# Mutations at the interface of a minibinder with a DUF5082 domain-containing protein

Target, a DUF5082 domain-containing protein from Bacillaceae (possibly one domain of it): MDLWKALDGLKADVSGDITALQAKIRRLQKANSKIAAEQGAGQTEIKAINKPELSASWKGPRADGFDQSRDAAFKDMEKVFNEDYEEYQTQISAKISELQLQADFLSAQQWALERAEDALNAVDDTLDTAKDKLADVGDQLNSIRKGLFS

Starting design, a 72-residue minibinder: MIKELKELLKIVKSMSRFKDKVKEIFADMDEDELEGMLKILDRQDRSAKRLSRAIKEAIEEAEEEEEEEEEE

The site was an extended, mostly helical surface of the target. Trp58 and Phe66 formed an aromatic patch at one end, Ile46, Ile49, Met77 and Phe81 made a hydrophobic middle, and Leu28, Ala31, Ile35, Tyr85 and Tyr88 lay toward the other end. Charged target residues, including Lys24, Glu38, Glu45, Arg62, Asp76 and Asp84, bordered this strip. The binder covered it with two helices and their connecting loop.

All structures and outcomes described here were computed, and none was measured experimentally.

## 1. Ala58Ser

Where Ala58Ser was made, the binder's predicted affinity was preserved. Ala58, in the binder's second helix, had rested against target Trp58 and Phe66, whereas serine touched only Trp58. This end of the interface evidently tolerated a small polar side chain without profiting from it, and alanine was retained.

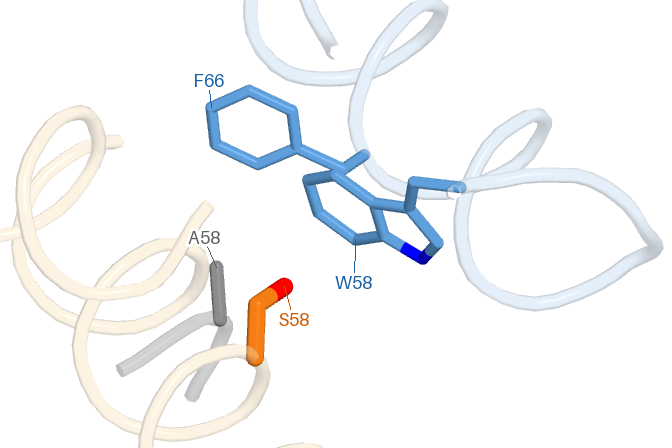
Ala58Ser beside target Trp58 and Phe66, with the old side chain in gray, the new one in orange and target residues in blue. In every panel, a dashed line is a polar contact in that particular model; a bond that most other predictions lack is treated as absent in the text.

## 2. Ile11Thr

The predicted effect of Ile11Thr on binding was positive. Ile11, in the first helix, had made no steady contact with the target, and threonine only grazed target Glu45 and Ala48. Elsewhere, binder Lys21 stopped packing against target Glu38. A smaller, more polar residue may have suited this charged border, although such slight contacts did not establish the cause. The mutant became the best design so far.

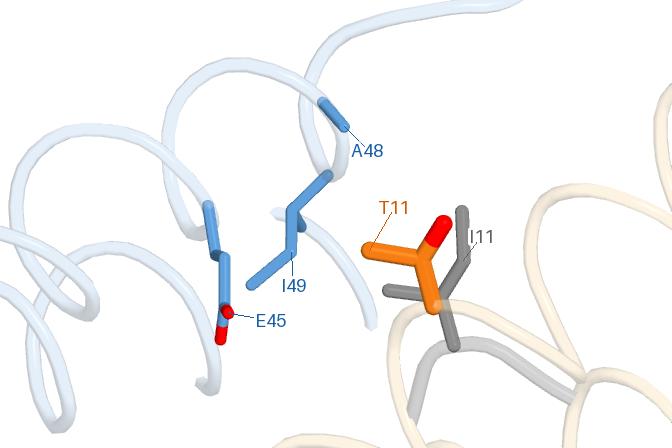
Ile11Thr with target Glu45, Ala48 and Ile49.

## 3. Glu61Phe

Relative to the best design so far, Glu61Phe gave weaker predicted binding. Glu61, late in the second helix, had both packed against target Arg62 and formed a salt bridge with it. Phenylalanine kept the packing and reached target Trp58, but could not pair with the positive charge. The added aromatic contact apparently did not repay that loss, and glutamate was kept.

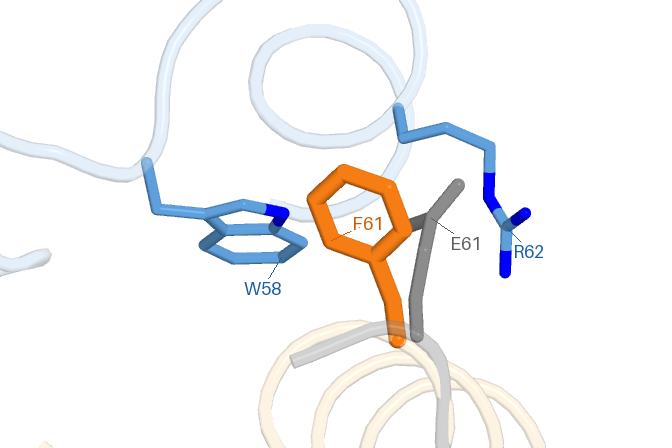
Glu61Phe with target Trp58 and Arg62.

## 4. Arg50Glu

In the presence of Arg50Glu, modelled binding appeared unaffected. Arg50, in the second helix, had formed a salt bridge with target Asp76, while glutamate found no steady partner. Packing also shifted along the first helix: binder Phe18 and Lys21 gained contacts as Leu8 and Met15 lost some. Tolerance of a charge reversal suggested that this salt bridge contributed little overall. The mutation was not carried forward.

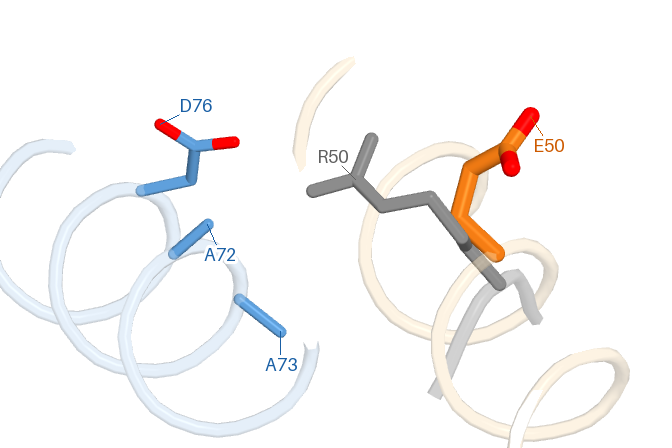
Arg50Glu with target Ala72, Ala73 and Asp76.

## 5. Glu4Trp, Met15Tyr and Glu61Gln

With Glu4Trp, Met15Tyr and Glu61Gln, the binder was expected to bind less tightly. In the first helix, position 4 exchanged contact with target Pro52 for Leu54. Binder Tyr15 kept methionine's contacts with target Glu45, Ile46 and Met77 and hydrogen-bonded to the Ile46 backbone, but lost Ile49. Binder Gln61 still lay against target Arg62, without the salt bridge. Elsewhere, binder Leu8 left target Pro52, and binder Lys21 paired with target Glu38.

A bulky polar ring in the hydrophobic middle and the missing charge at position 61 were both plausible costs, but neither was isolated. All three mutations were dropped.

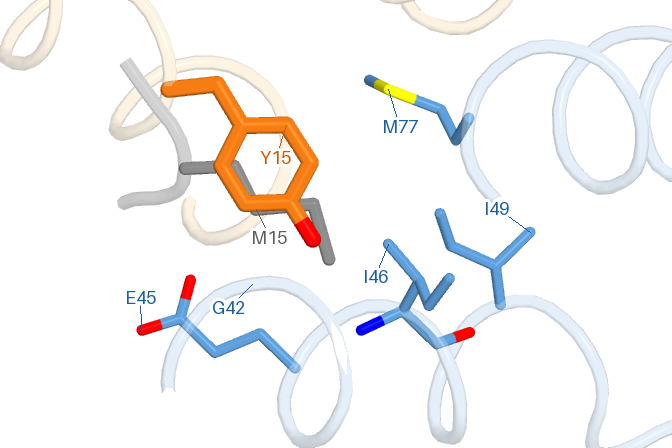
Met15Tyr with target Gly42, Glu45, Ile46, Ile49 and Met77.

## 6. Asp28Glu

Where Asp28Glu was introduced, predicted affinity fell. Asp28, in the binder's loop, had lain against target Arg27. The longer glutamate kept this contact and added a salt bridge, and another formed between binder Lys21 and target Glu38. These seemingly favorable contacts did not explain the decline. Aspartate was retained.

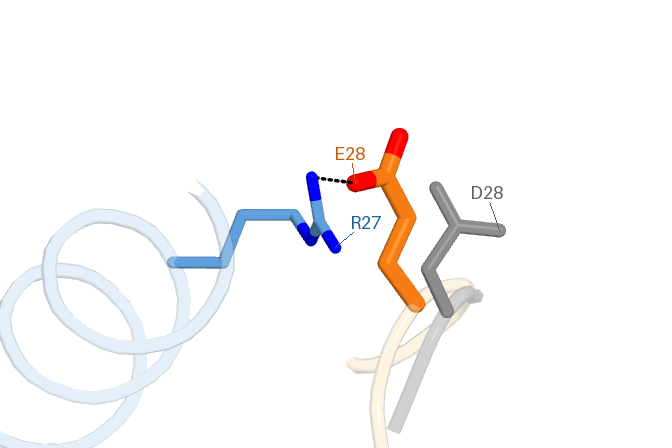
Asp28Glu with target Arg27.

## 7. Met37Ile

The computed effect of Met37Ile on binding was negative. Met37, in the second helix, had nestled among target Ile35, Tyr85 and Tyr88, and isoleucine no longer reached Tyr85. Both side chains are hydrophobic, but isoleucine is shorter and branches next to the backbone, so methionine's reach and flexibility probably mattered here. Methionine stayed.

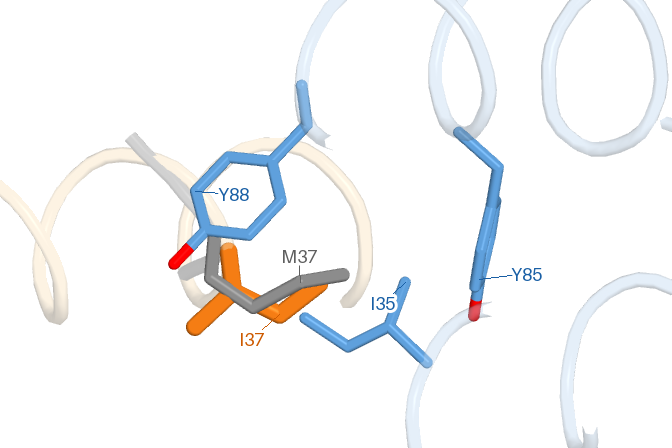
Met37Ile with target Ile35, Tyr85 and Tyr88.

## 8. Thr11Arg

Compared with the best design so far, Thr11Arg was probably weaker in predicted binding. Like threonine, arginine at this first-helix position only brushed target Glu45 and Ala48, and it formed no salt bridge with the glutamate. Binder Lys21 gained one with target Glu38, while binder Leu8 lost contact with target Pro52. Together with the isoleucine result, this hinted that position 11 suited a small polar residue. Threonine was kept.

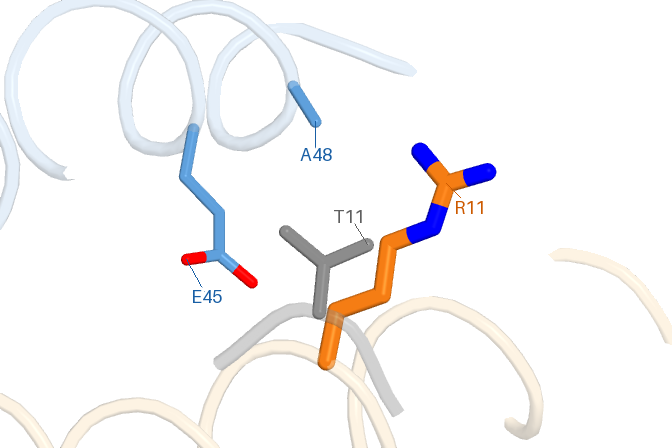
Thr11Arg with target Glu45 and Ala48.

## 9. Phe18Trp

In the presence of Phe18Trp, modelled binding appeared diminished. Both aromatic side chains extended from the first helix to lie against target Glu38. The larger indole gained no new partner and may have been harder to accommodate, but the unchanged contacts left the cause open. The mutation was discarded.

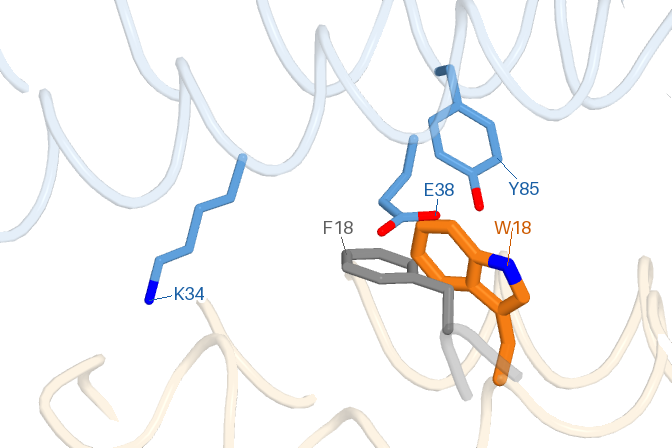
Phe18Trp with target Lys34, Glu38 and Tyr85.

## 10. Met15Leu, Phe18Ile and Arg50Val

With Met15Leu, Phe18Ile and Arg50Val, the binder was expected to bind more tightly. In the first helix, Leu15 kept target Ile46 and Met77, gave up Glu45 and Ile49, and gained Phe81. Position 18 moved from target Glu38 to Ala41 and Phe81. In the second helix, Val50 lost the salt bridge to target Asp76 and made no steady contact.

Binder Leu8 also traded target Pro52 for Phe66, binder Thr11 settled against target Ala48, and binder Ser14 hydrogen-bonded to target Glu45, while the loop's Asp28 left target Arg27. Compact aliphatic residues at positions 15 and 18 may have fitted the hydrophobic middle better, although no single mutation could be credited. All three were carried forward.

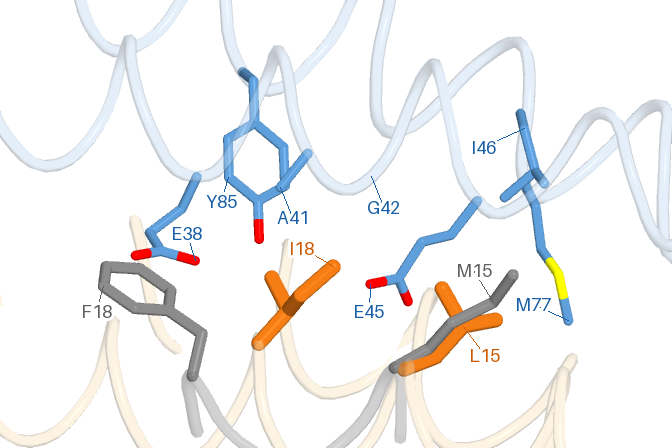
Met15Leu and Phe18Ile with target Glu38, Ala41, Gly42, Glu45, Ile46, Met77 and Tyr85.

## 11. Val22Ser

Where Val22Ser was made, predicted affinity climbed. Val22, in the first helix, had packed against target Glu38 and Tyr85. Serine instead hydrogen-bonded to Tyr85, which lost its hydrogen bond with binder Gln44. Binder Ile18 and Phe26 gained contacts with target Glu45 and Ala31, respectively, and binder Met29 shifted from target Ala31 to Arg27. A small hydroxyl-bearing residue may have satisfied the tyrosine's polar tip while letting its neighbors repack. Ser22 joined the best design so far.

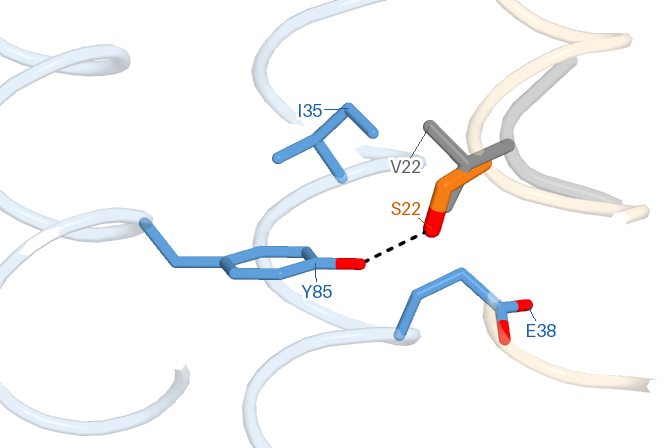
Val22Ser with target Ile35, Glu38 and Tyr85.

## 12. Ile25Gln, Ile40Leu and Leu51Asp

The predicted effect of Ile25Gln, Ile40Leu and Leu51Asp on binding was strongly negative. Ile25, in the first helix, had contacted target Ala31, Lys34 and Ile35. In the second helix, Ile40 had met target Asp84, Tyr85 and Tyr88, and binder Leu51 had met target Ile49, Arg70 and Ala73.

The mutant could not be placed reliably on the target, so its contacts were unknown. Burying polar glutamine or charged aspartate is generally costly, but this mutant alone could not apportion the loss among the three mutations. None was kept.

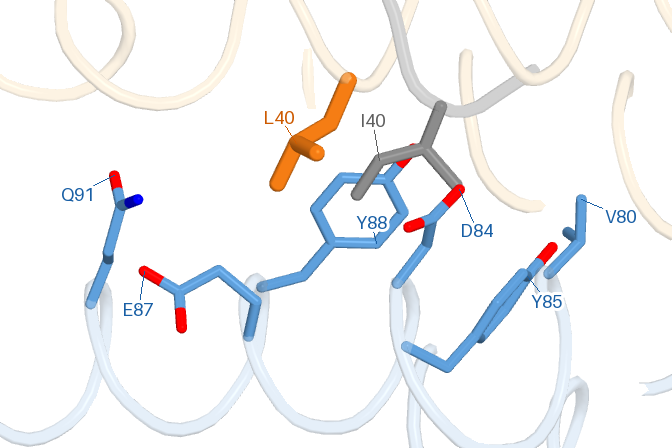
Ile40Leu with target Val80, Asp84, Tyr85, Glu87, Tyr88 and Gln91.

## 13. Ala48Ile

Against the best design so far, Ala48Ile was predicted to be weaker. Binder Ala48, in the second helix, had scarcely reached target Met77, and isoleucine packed against it. Binder Leu8, Thr11 and Ser14 gained contacts, but binder Leu15, Ile18 and Gln44 lost theirs with target Ile46, Glu45 and Phe81, respectively. The extra bulk may have disturbed packing at the center of the interface. Alanine was retained.

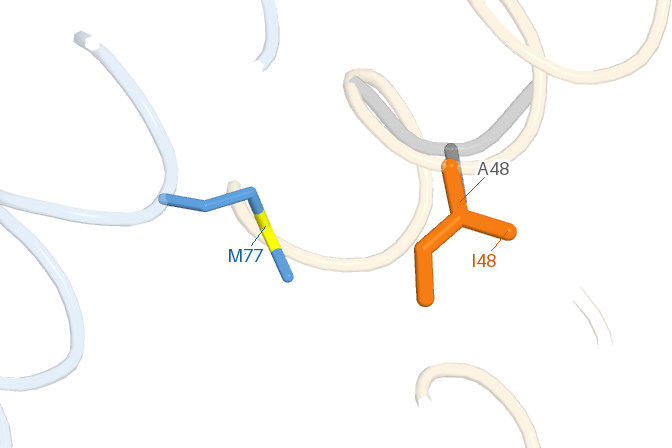
Ala48Ile with target Met77.

## 14. Ile40Leu

In the presence of Ile40Leu alone, modelled binding appeared greatly diminished. Isoleucine had fitted against target Asp84, Tyr85 and Tyr88, whereas leucine gave no dependable bound structure. The two residues are isomers, so the position of the branch probably mattered more than hydrophobicity. This second-helix mutation was sufficient to produce a loss like that of mutant 12, although that did not show Ile25Gln or Leu51Asp to be harmless. Isoleucine stayed.

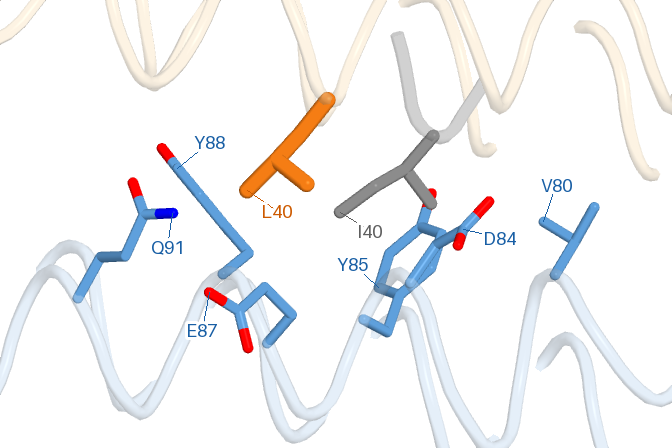
Ile40Leu beside target Val80, Asp84, Tyr85, Glu87, Tyr88 and Gln91.

## 15. Met29Leu

With Met29Leu, the binder was expected to bind more tightly. Met29, in the loop, had touched target Arg27, and leucine added target Leu28. Nearby, binder Glu33 gained a salt bridge with target Lys95. Binder Glu4 and Phe26 lost contact with target Pro52 and Ala31, respectively, and binder Ser47 lost a hydrogen bond to target Asp76. The leucine-to-leucine contact may have seated the loop more firmly. The mutation was carried forward.

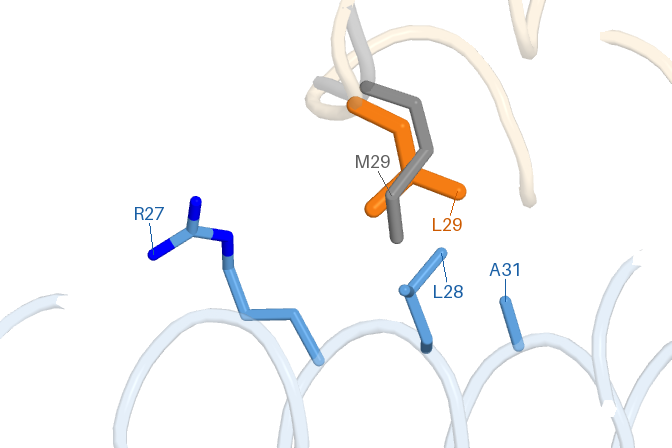
Met29Leu with target Arg27, Leu28 and Ala31.

## 16. Lys21Arg, Phe26Ile and Gly36Pro

Where Lys21Arg, Phe26Ile and Gly36Pro were made together, predicted affinity rose. In the first helix, Arg21 kept lysine's packing against target Glu38 and added a salt bridge, while binder Ile26 retained target Ile35 but gave up Tyr88 and Ile92. Early in the second helix, Pro36 rested on target Tyr88, which glycine had hardly touched. Binder Leu29 and Glu33 gained target Ala31 and Ile92, respectively, and binder Ile40 lost target Tyr88.

Proline can pack well against aromatic rings and is often tolerated near the start of a helix, so it may have helped, but the three contributions were not separated. This mutant became the best design so far.

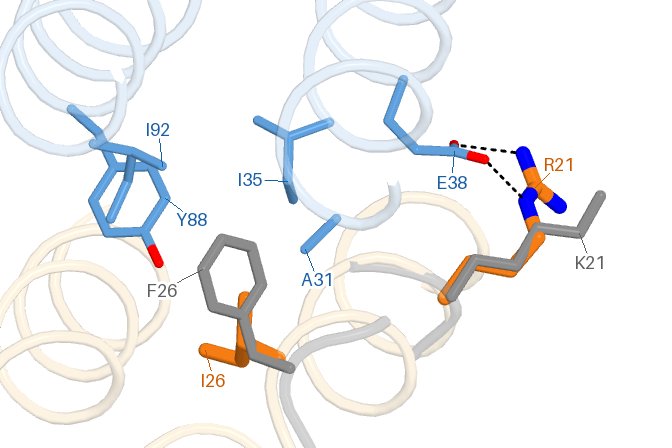
Phe26Ile and Lys21Arg with target Ala31, Ile35, Glu38, Tyr88 and Ile92.

## 17. Leu51Met

The computed effect of Leu51Met on binding was neutral. Leu51, in the second helix, had contacted target Arg70 and Ala73, and methionine kept both while extending to target Phe66. Binder Gln44 regained its hydrogen bond to target Tyr85, and binder Ser47 lost packing against target Asp76. Either hydrophobic side chain seemed adequate, and leucine was retained.

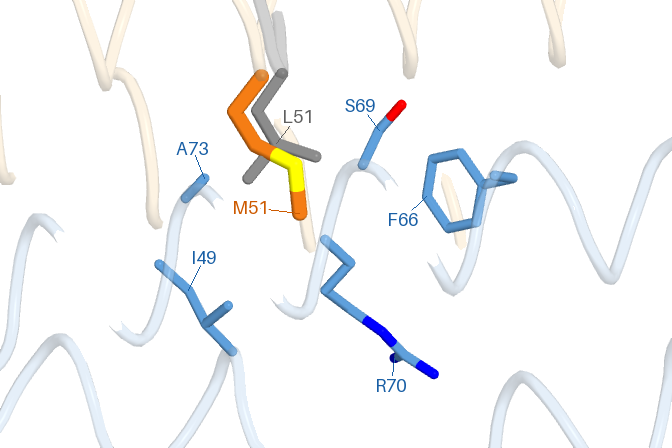
Leu51Met with target Ile49, Phe66, Ser69, Arg70 and Ala73.

## The final design

The best design overall was mutant 16: MIKELKELLKTVKSLSRIKDRSKEIIADLDEDELEPMLKILDRQDRSAKVLSRAIKEAIEEAEEEEEEEEEE

It carried Ile11Thr, Met15Leu, Phe18Ile, Lys21Arg, Val22Ser, Phe26Ile, Met29Leu, Gly36Pro and Arg50Val. Its predicted binding was far better than that of the starting design, and its interface was modelled with confidence.

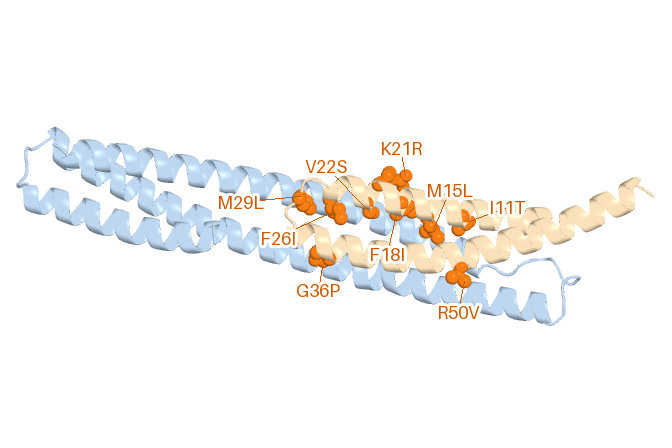
The final complex, with the target in pale blue, the binder in pale orange and side chains that differ from the starting design as orange spheres.

## What the predictions favored

The predictions favored closely fitted aliphatic side chains along the target's hydrophobic strip. The clearest preferences were binder Ile40 against target Asp84 and Tyr85, binder Met37 among target Ile35, Tyr85 and Tyr88, and binder Leu29 against target Leu28. Binder Leu15 and Ile18 covered target Phe81, and binder Ile26 and Pro36 met target Ile35 and Tyr88, respectively, although these four were supported only in combinations. Binder Met1, Leu5, Leu8 and Ile55 covered the aromatic end but were never varied.

Small hydroxyl-bearing residues were favored at binder positions 11 and 22, the latter hydrogen-bonding to target Tyr85. Salt bridges differed in value. The pairing of binder Glu61 with target Arg62 seemed worth keeping, that of position 50 was dispensable, and a new one at position 28 accompanied weaker predicted binding. Binder Arg21, Asp30, Asp32, Glu33 and Arg43 also met opposite charges, with their individual worth untested.

The predictions argued against leucine at binder position 40 above all, and also against isoleucine at 37, phenylalanine at 61 and added bulk at 18 or 48. On this surface, side-chain shape appeared to matter more than simply adding contacts.